Designing an antibody Fv against a putative L-PSP endoribonuclease

The binder covers a patch of helices and neighbouring loops on a putative L-PSP endoribonuclease family protein from Dikarya, a surface that mixes charged, polar and aromatic side chains. The structures and binding effects described here are all a model's predictions, plausible guesses that have not been measured.

Target sequence: MTQPKYYSYPGLGEWAKENFHYSQAIRIGDRILCSGQGGWNPKPDKIDFENLVPEDVAAQVDQAFANCDMNVRHAGGGRGLAQAYKVVTYATDLAAAHEHIVRNLRRWMPENPPIWTELGVAALGAPGMKFEIDVEAYDPEGAKKELA

Starting Fv: VH: QVQLLESGGKLVKPGGSLRLSCAASGFTFSKHDMIWIRQAPGKGLEWISYISSAGWYTIYADSLMGRFTISRDNAKNSLYLQMNSLRTEDTAVYYCARERDPWSDDPDSEDNIPHWGQGTLVTVSS VL: DIVMTQSPLSLPVTPGEPASISCRSSQSFSEKIAARLLEWYLQKPGQSPQLLIYLASNRASGVPDRFSGSGSGTDFTLKISRVEAEDAGVYYCMQHVQFRSTFGGGTKVEIK

Modelled complex:
Amino acid sequence: MTQPKYYSYPGLGEWAKENFHYSQAIRIGDRILCSGQGGWNPKPDKIDFENLVPEDVAAQVDQAFANCDMNVRHAGGGRGLAQAYKVVTYATDLAAAHEHIVRNLRRWMPENPPIWTELGVAALGAPGMKFEIDVEAYDPEGAKKELA
Amino acid sequence: QVQLLESGGKLVKPGGSLRLSCAASGFTFSKHDMIWIRQAPGKGLEWISYISSAGWYTIYADSLMGRFTISRDNAKNSLYLQMNSLRTEDTAVYYCARERDPWSDDPDSEDNIPHWGQGTLVTVSS
Amino acid sequence: DIVMTQSPLSLPVTPGEPASISCRSSQSFSEKIAARLLEWYLQKPGQSPQLLIYLASNRASGVPDRFSGSGSGTDFTLKISRVEAEDAGVYYCMQHVQFRSTFGGGTKVEIK
């Protein structure tokens, strides 16, 4: 039985694998499953958790969705978030984040709205984080390329 | 009151490099996505690049793959375009612009009105 | 790549007469999404482009009501009911496509 393939995008992804022992995405057949993405700079000049996310919640939401798109593409999903079928969102201030989440669902997935769970949480994994999102994507074409 | 002022356009030789700047004022620059558009002499408008408000998500026109880099410095209210391996076909007036968000919940907001700079001329010639 | 095709390329118009400009997108969005993403700009001689129409049919602030936009899907139209001298310039349609701003080739409106 072939082991699933794990992916860690360059920059913060590779750093997290080396330092925190986790990956950003995994392929299981025709699905890509992603670790939660915050609104961080995915390729910082240096790792500095005090400066990894913008202060503004709207900017964090925008960047987190962009990081998910990049993460899916790095794992072989050539259409990025257009292939997402499920999202789970986590916000420390749900009322402040909600409109920005909906705006980004429309921007990134305008033709195929995903199933969605929206959660308010007390805290997230790094200082200053106000938003995090994980996604699952359907990628039968990328699965074919892996077998070829 | 929103103002965008491009600078750095000049004559360069083919194969050369040039960095354009765009100074922003009259709005909260760090909250806005920005784009570069160019217009060759006597020709139409061509979108060339986009950058998100945080500066970490960027897109380029396919025809420019690998030669141009968009960036921003939100502390200096400045947008940049680094142009490398310049060709005569890159001769154009280059505009920076604050783009409308078509997905905004408040489409009529003053923050959702697009604004263009006056442009800066880049000439690529022997 | 997405292509926006405008016609005509040049449109000489007598003052007071109507004008009509067509724009066709190679992208096939649903009607609601396509209209949401469609804008019209006017570039007057010696000036930067200015927004005329957004959401396919909404006039930007300060734009006279003689300008109207319509269309959906892949076909869009800008109409000027009674052309005035100040309307001279080059008109561009533009469609937002996943953060790309794709312009049409332009239509030069000239006052005869």

Binder residues carry HC or LC for the heavy or light chain, and unprefixed residues belong to the target. Numbering runs sequentially along each chain and follows no antibody scheme. Each design is built from and compared with the parent, the best design up to that point.

At the start, HC W56 of CDR-H2 rests against W40, N41, V53, P54 and Q63, and HC Y57 against A66 and W108. HC D33, HC D101, HC W103 and LC F99 gather around the helix bearing R103, R106 and R107, while CDR-L1 reaches the loop at P110 and E111.

Design 1. LC I33D decreases predicted affinity. The isoleucine, in CDR-L1, lies against P110 and E111, whereas aspartate only grazes P110. A carboxylate is probably a poor partner for a proline ring with a glutamate next door. New hydrogen bonds to D69 and E111 appear elsewhere, but HC W56 loses P54, HC W103 loses P110, and HC Y50 loses its hydrogen bond to R107. The parent stands.

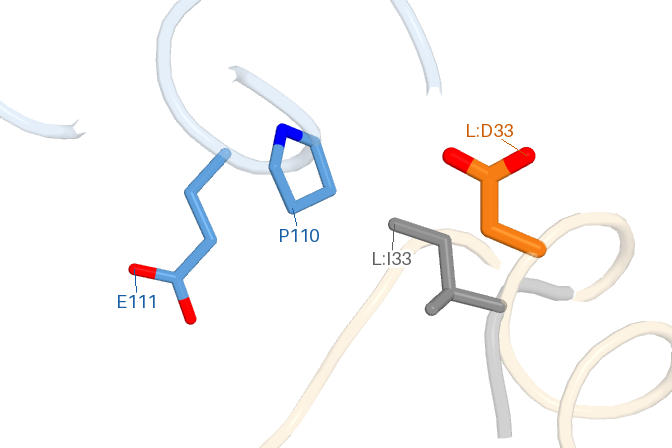
LC I33D beside P110 and E111, with the old side chain in gray, the new one in orange and target residues in blue. These views use one predicted model apiece and draw its polar contacts as dashes; a bond that most other predictions lack is treated as absent in the text.

Design 2. HC W103Y is predicted to stabilize the complex. At this CDR-H3 position tryptophan touches R106, R107 and P110; tyrosine gives up P110 and lies against all three arginines, R103, R106 and R107. HC D101 gains a salt bridge to R107, although the HC Y50 hydrogen bond to that residue disappears. Aromatic rings pair well with arginine, and the smaller ring may fit this cluster more snugly. This design becomes the parent.

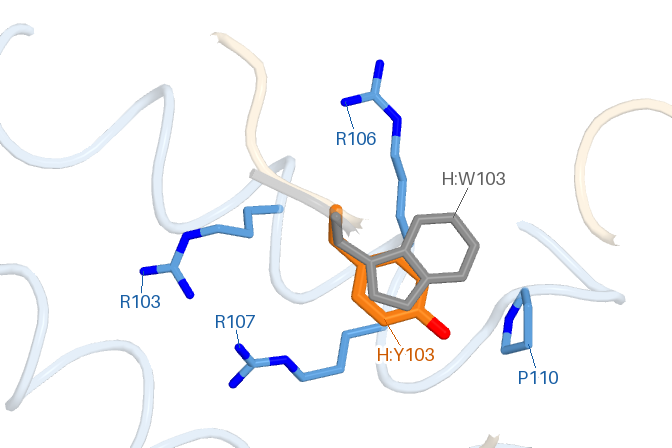
HC W103Y with R103, R106, R107 and P110.

Design 3. With HC W56L, predicted affinity drops sharply. The parent's tryptophan spans the loop residues W40, N41 and P54 and the helix residue Q63. The leucine variant cannot be placed reliably on the target, so there are no new contacts to read. Leucine is hydrophobic too, but presumably lacks the broad, flat face needed to cover this site. The tryptophan stays.

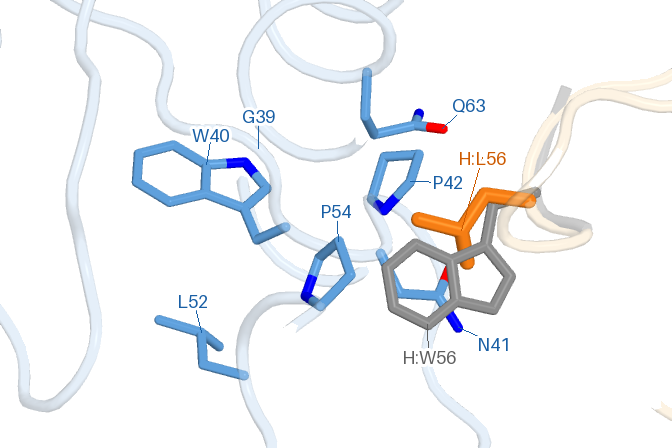
HC W56L laid onto the parent's pose, near W40, N41, P54 and Q63.

Design 4. HC Y57F is predicted to destabilize the complex. Phenylalanine touches A66 and W108 just as tyrosine does, and LC Q98 even gains a hydrogen bond to the W108 backbone. The missing hydroxyl might matter near polar Q63 and D69, but the contacts do not explain the decrease. Tyrosine is retained.

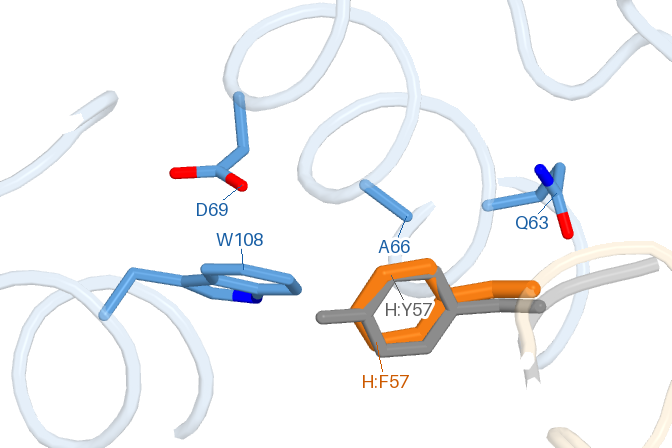
HC Y57F among Q63, A66, D69 and W108.

Design 5. HC Y57I brings a large decrease in predicted affinity. Isoleucine keeps A66 and picks up Q63, but no longer reaches W108. Added contacts elsewhere, with P54 and R106, do not compensate. Since phenylalanine keeps W108 and costs less, an aromatic ring against that tryptophan seems to supply much of this position's value. The parent is unchanged.

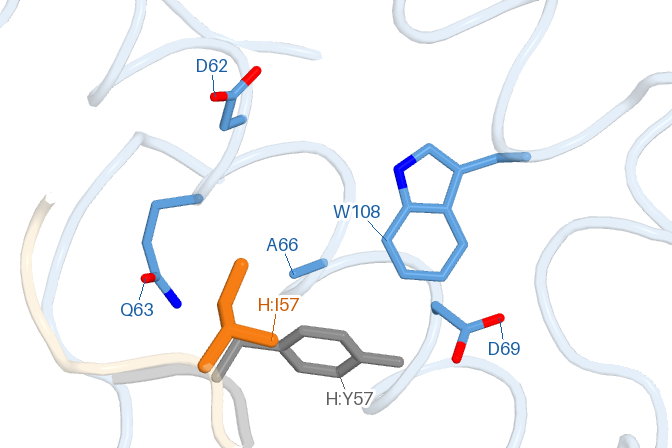
HC Y57I with D62, Q63, A66, D69 and W108.

Design 6. Predicted affinity decreases with LC R36H. This CDR-L1 arginine sits close to R106, an apparent repulsion between like charges, and histidine makes no lasting contact with the target. However, the salt bridges from HC D101 to R107 and from HC D105 to R106 also vanish, while HC D105 moves against E99. The arginine may help hold the acidic CDR-H3 loop in position, and it stays.

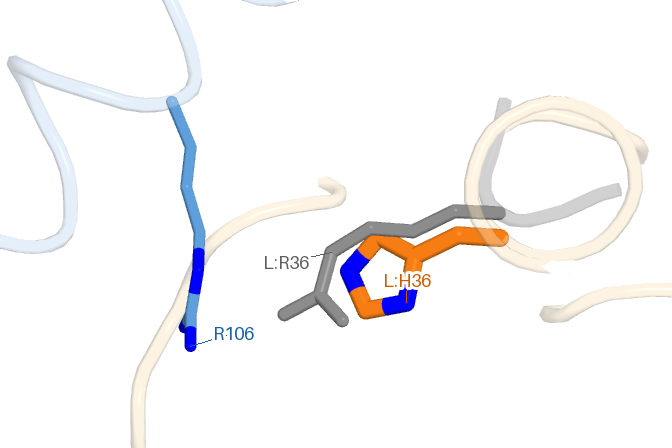
LC R36H near R106.

Design 7. HC S52L/LC V97L greatly increases predicted affinity. In CDR-H2, the serine only brushes Q63, while leucine settles against D62, probably filling space along that helix. The CDR-L3 position makes no persistent target contact as either valine or leucine. Elsewhere, HC K31 gains a salt bridge to D56, HC Y103 a backbone hydrogen bond to R106, and LC R36 a direct contact with R106. The heavy-chain substitution has the more visible role, but neither is tested alone, so the credit belongs to the pair. Both pass into the new parent.

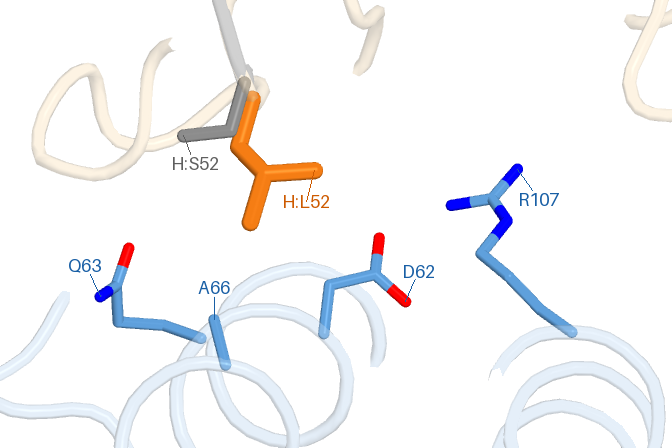
HC S52L with D62, Q63, A66 and R107.

Design 8. HC S104E/LC F99E lowers predicted affinity. The CDR-H3 serine hardly meets R103 and R106; glutamate forms a salt bridge with R103 but also comes close to the like charge of E99. In CDR-L3, phenylalanine lies against R107 and W108, whereas glutamate bridges to R107 and loses W108. LC R36 also loses its hold on R106. Repulsion or the missing ring could outweigh the new salt bridges, though their effects cannot be separated. Neither substitution is kept.

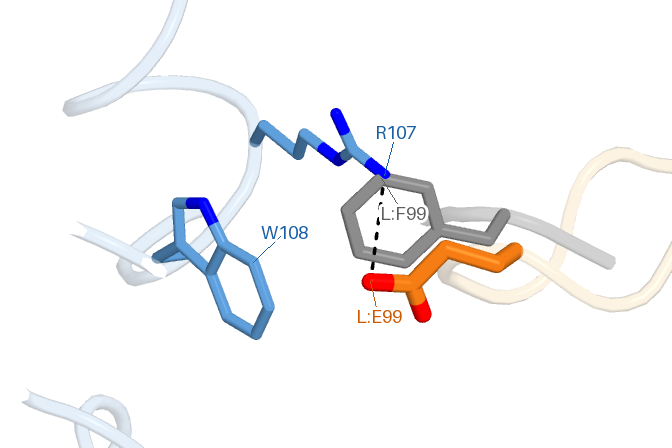
LC F99E beside R107 and W108.

Design 9. HC K31Q/HC L52V is predicted to destabilize the complex severely. In the parent, the CDR-H1 lysine pairs with D56 and the leucine rests against D62. The variant has no trustworthy modelled position on the target. Glutamine removes the charge and valine shortens the reach, so either or both could loosen the grip on this acidic stretch. The parent stands.

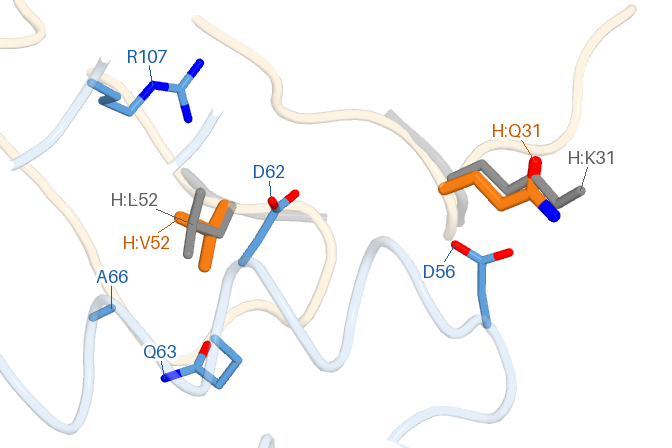
HC K31Q/HC L52V laid onto the parent's pose, near D56, D62, Q63, A66 and R107.

Design 10. Predicted affinity falls steeply with HC D101T/HC Y103L. The aspartate forms salt bridges with R103 and R107, and the tyrosine lies against all three arginines, with a backbone hydrogen bond to R106. Neither replacement keeps a steady target contact, and the salt bridges from HC K31 to D56 and HC D105 to R106 go too. The arginine cluster appears to need the charge, the ring or both. The substitutions are discarded.

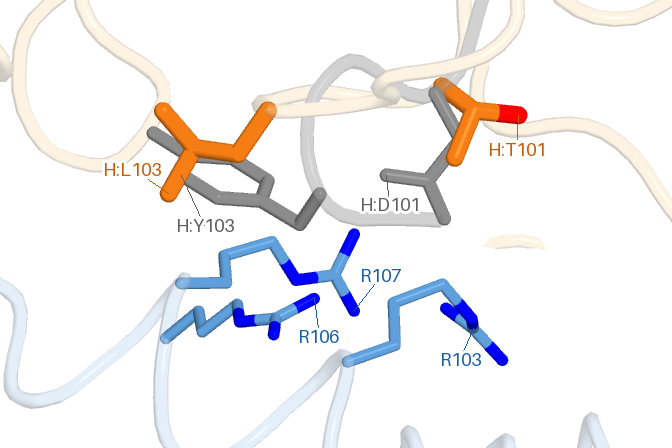
HC D101T/HC Y103L facing R103, R106 and R107.

Design 11. HC Y57K/LC F99L causes a large drop in predicted affinity. Both original rings touch W108, with the tyrosine also meeting A66 and the phenylalanine R107. Without them, the model finds no dependable arrangement for the complex. Stripping both aromatic partners from W108 is a plausible cause, but design 5 shows that changing HC Y57 alone can be very costly, so the effect of LC F99L is unknown. Both rings remain.

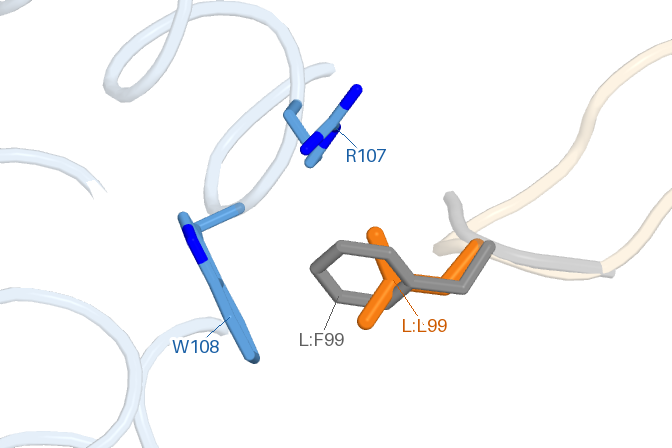
LC F99L laid onto the parent's pose, beside R107 and W108.

Design 12. HC Y50D decreases predicted affinity. This CDR-H2 tyrosine only skims R107. Aspartate might seem a natural partner for arginine, but it makes no stable target contact, and LC Q98 loses its contact with R107. The tyrosine may support neighbouring binder side chains in a way that a short acid cannot. It is retained.

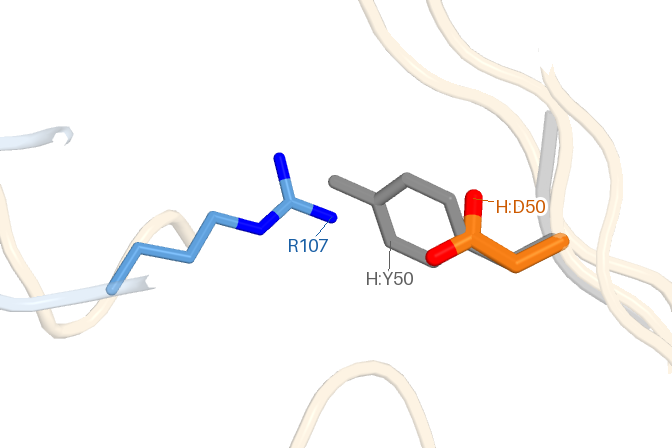
HC Y50D near R107.

Design 13. HC Y57R/LC R36Y is predicted to destabilize the complex strongly. The parent's tyrosine contacts A66 and W108, and its arginine lies against R106. No reliable pose emerges for the variant. Both positions have already fared worse when changed alone, and the result fits the apparent need for a ring at HC position 57, though blame cannot be divided. The parent is kept.

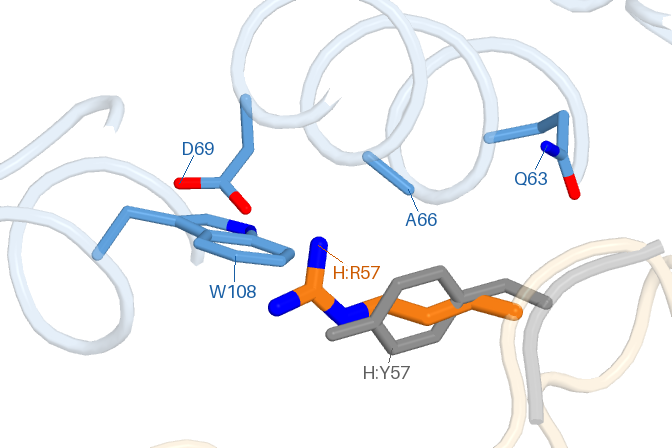
HC Y57R laid onto the parent's pose, among Q63, A66, D69 and W108.

Design 14. HC D105G leaves predicted affinity essentially unchanged. The CDR-H3 aspartate forms a salt bridge with R106, and glycine has no regular contact with the target. That bridge seems to be worth little, perhaps because water competes for it or nearby E99 offsets the attraction. With no clear gain, the parent keeps its aspartate.

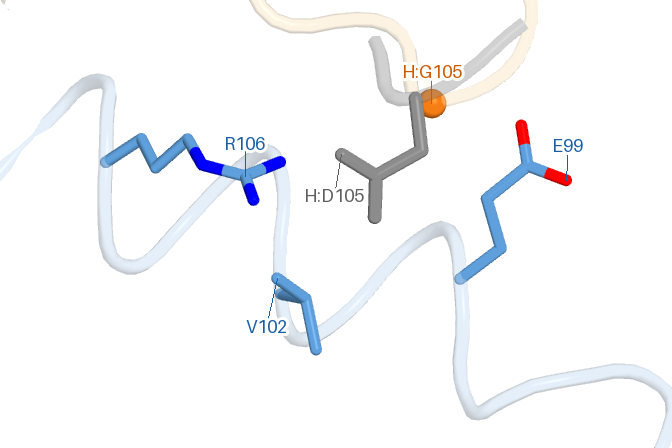
HC D105G with E99, V102 and R106.

Design 15. With HC W56S, predicted affinity decreases greatly. Of the tryptophan's partners, W40, N41, P54 and Q63, serine retains only N41. Farther away, HC Y103 loses its backbone hydrogen bond to R106 and LC Q98 its contact with R107. Together with design 3, this suggests that the large ring anchors the wider interface. The substitution is dropped.

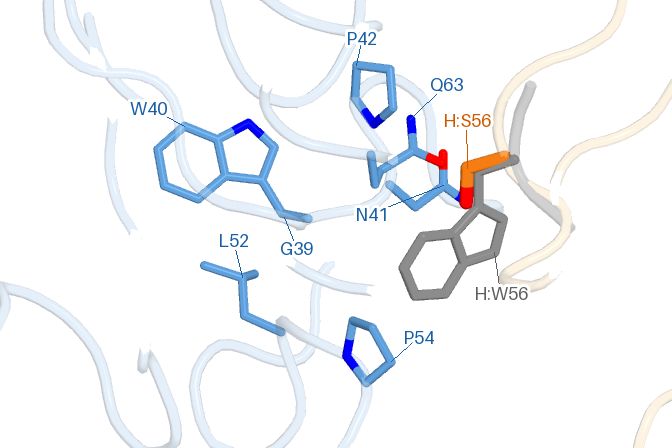
HC W56S with W40, N41, P54 and Q63.

The best design overall is design 7, which carries HC S52L/HC W103Y/LC V97L. Its predicted affinity is far higher than that of the starting Fv, and its interface is modelled with confidence.

Final Fv: VH: QVQLLESGGKLVKPGGSLRLSCAASGFTFSKHDMIWIRQAPGKGLEWISYILSAGWYTIYADSLMGRFTISRDNAKNSLYLQMNSLRTEDTAVYYCARERDPYSDDPDSEDNIPHWGQGTLVTVSS VL: DIVMTQSPLSLPVTPGEPASISCRSSQSFSEKIAARLLEWYLQKPGQSPQLLIYLASNRASGVPDRFSGSGSGTDFTLKISRVEAEDAGVYYCMQHLQFRSTFGGGTKVEIK

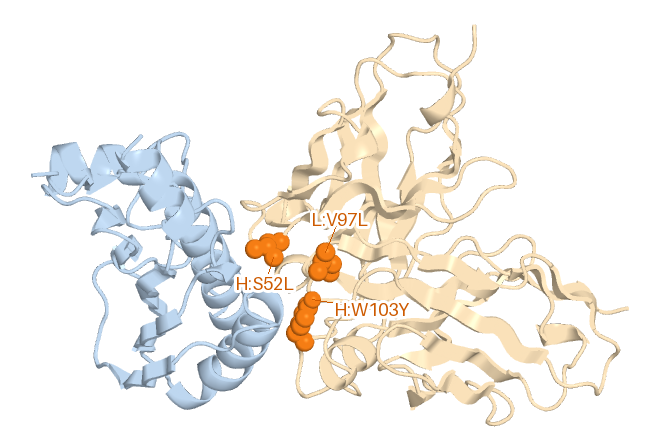
The whole final complex, with the target pale blue, the binder pale orange and side chains that differ from the start as orange spheres.

For this target, the predictions favor aromatic rings at the main contact sites: HC W56 across W40, N41, P54 and Q63, HC Y57 against A66 and W108, and tyrosine over tryptophan at HC position 103, among the arginines. They also favor keeping nonpolar LC I33 at P110, LC R36 beside R106, and HC Y50 near R107.

Other preferences rest on paired substitutions and are less certain: the ring of LC F99 at R107 and W108, the acid HC D101 between R103 and R107, the base HC K31 at D56, and HC L52 against D62, introduced together with LC L97. HC D33 bridges to R107 but is untested, while the HC D105 bridge appears dispensable.

The predictions argue against shrinking HC W56, putting a non-aromatic side chain at HC position 57, or trading rings and nonpolar side chains for acids simply because the target has arginines nearby.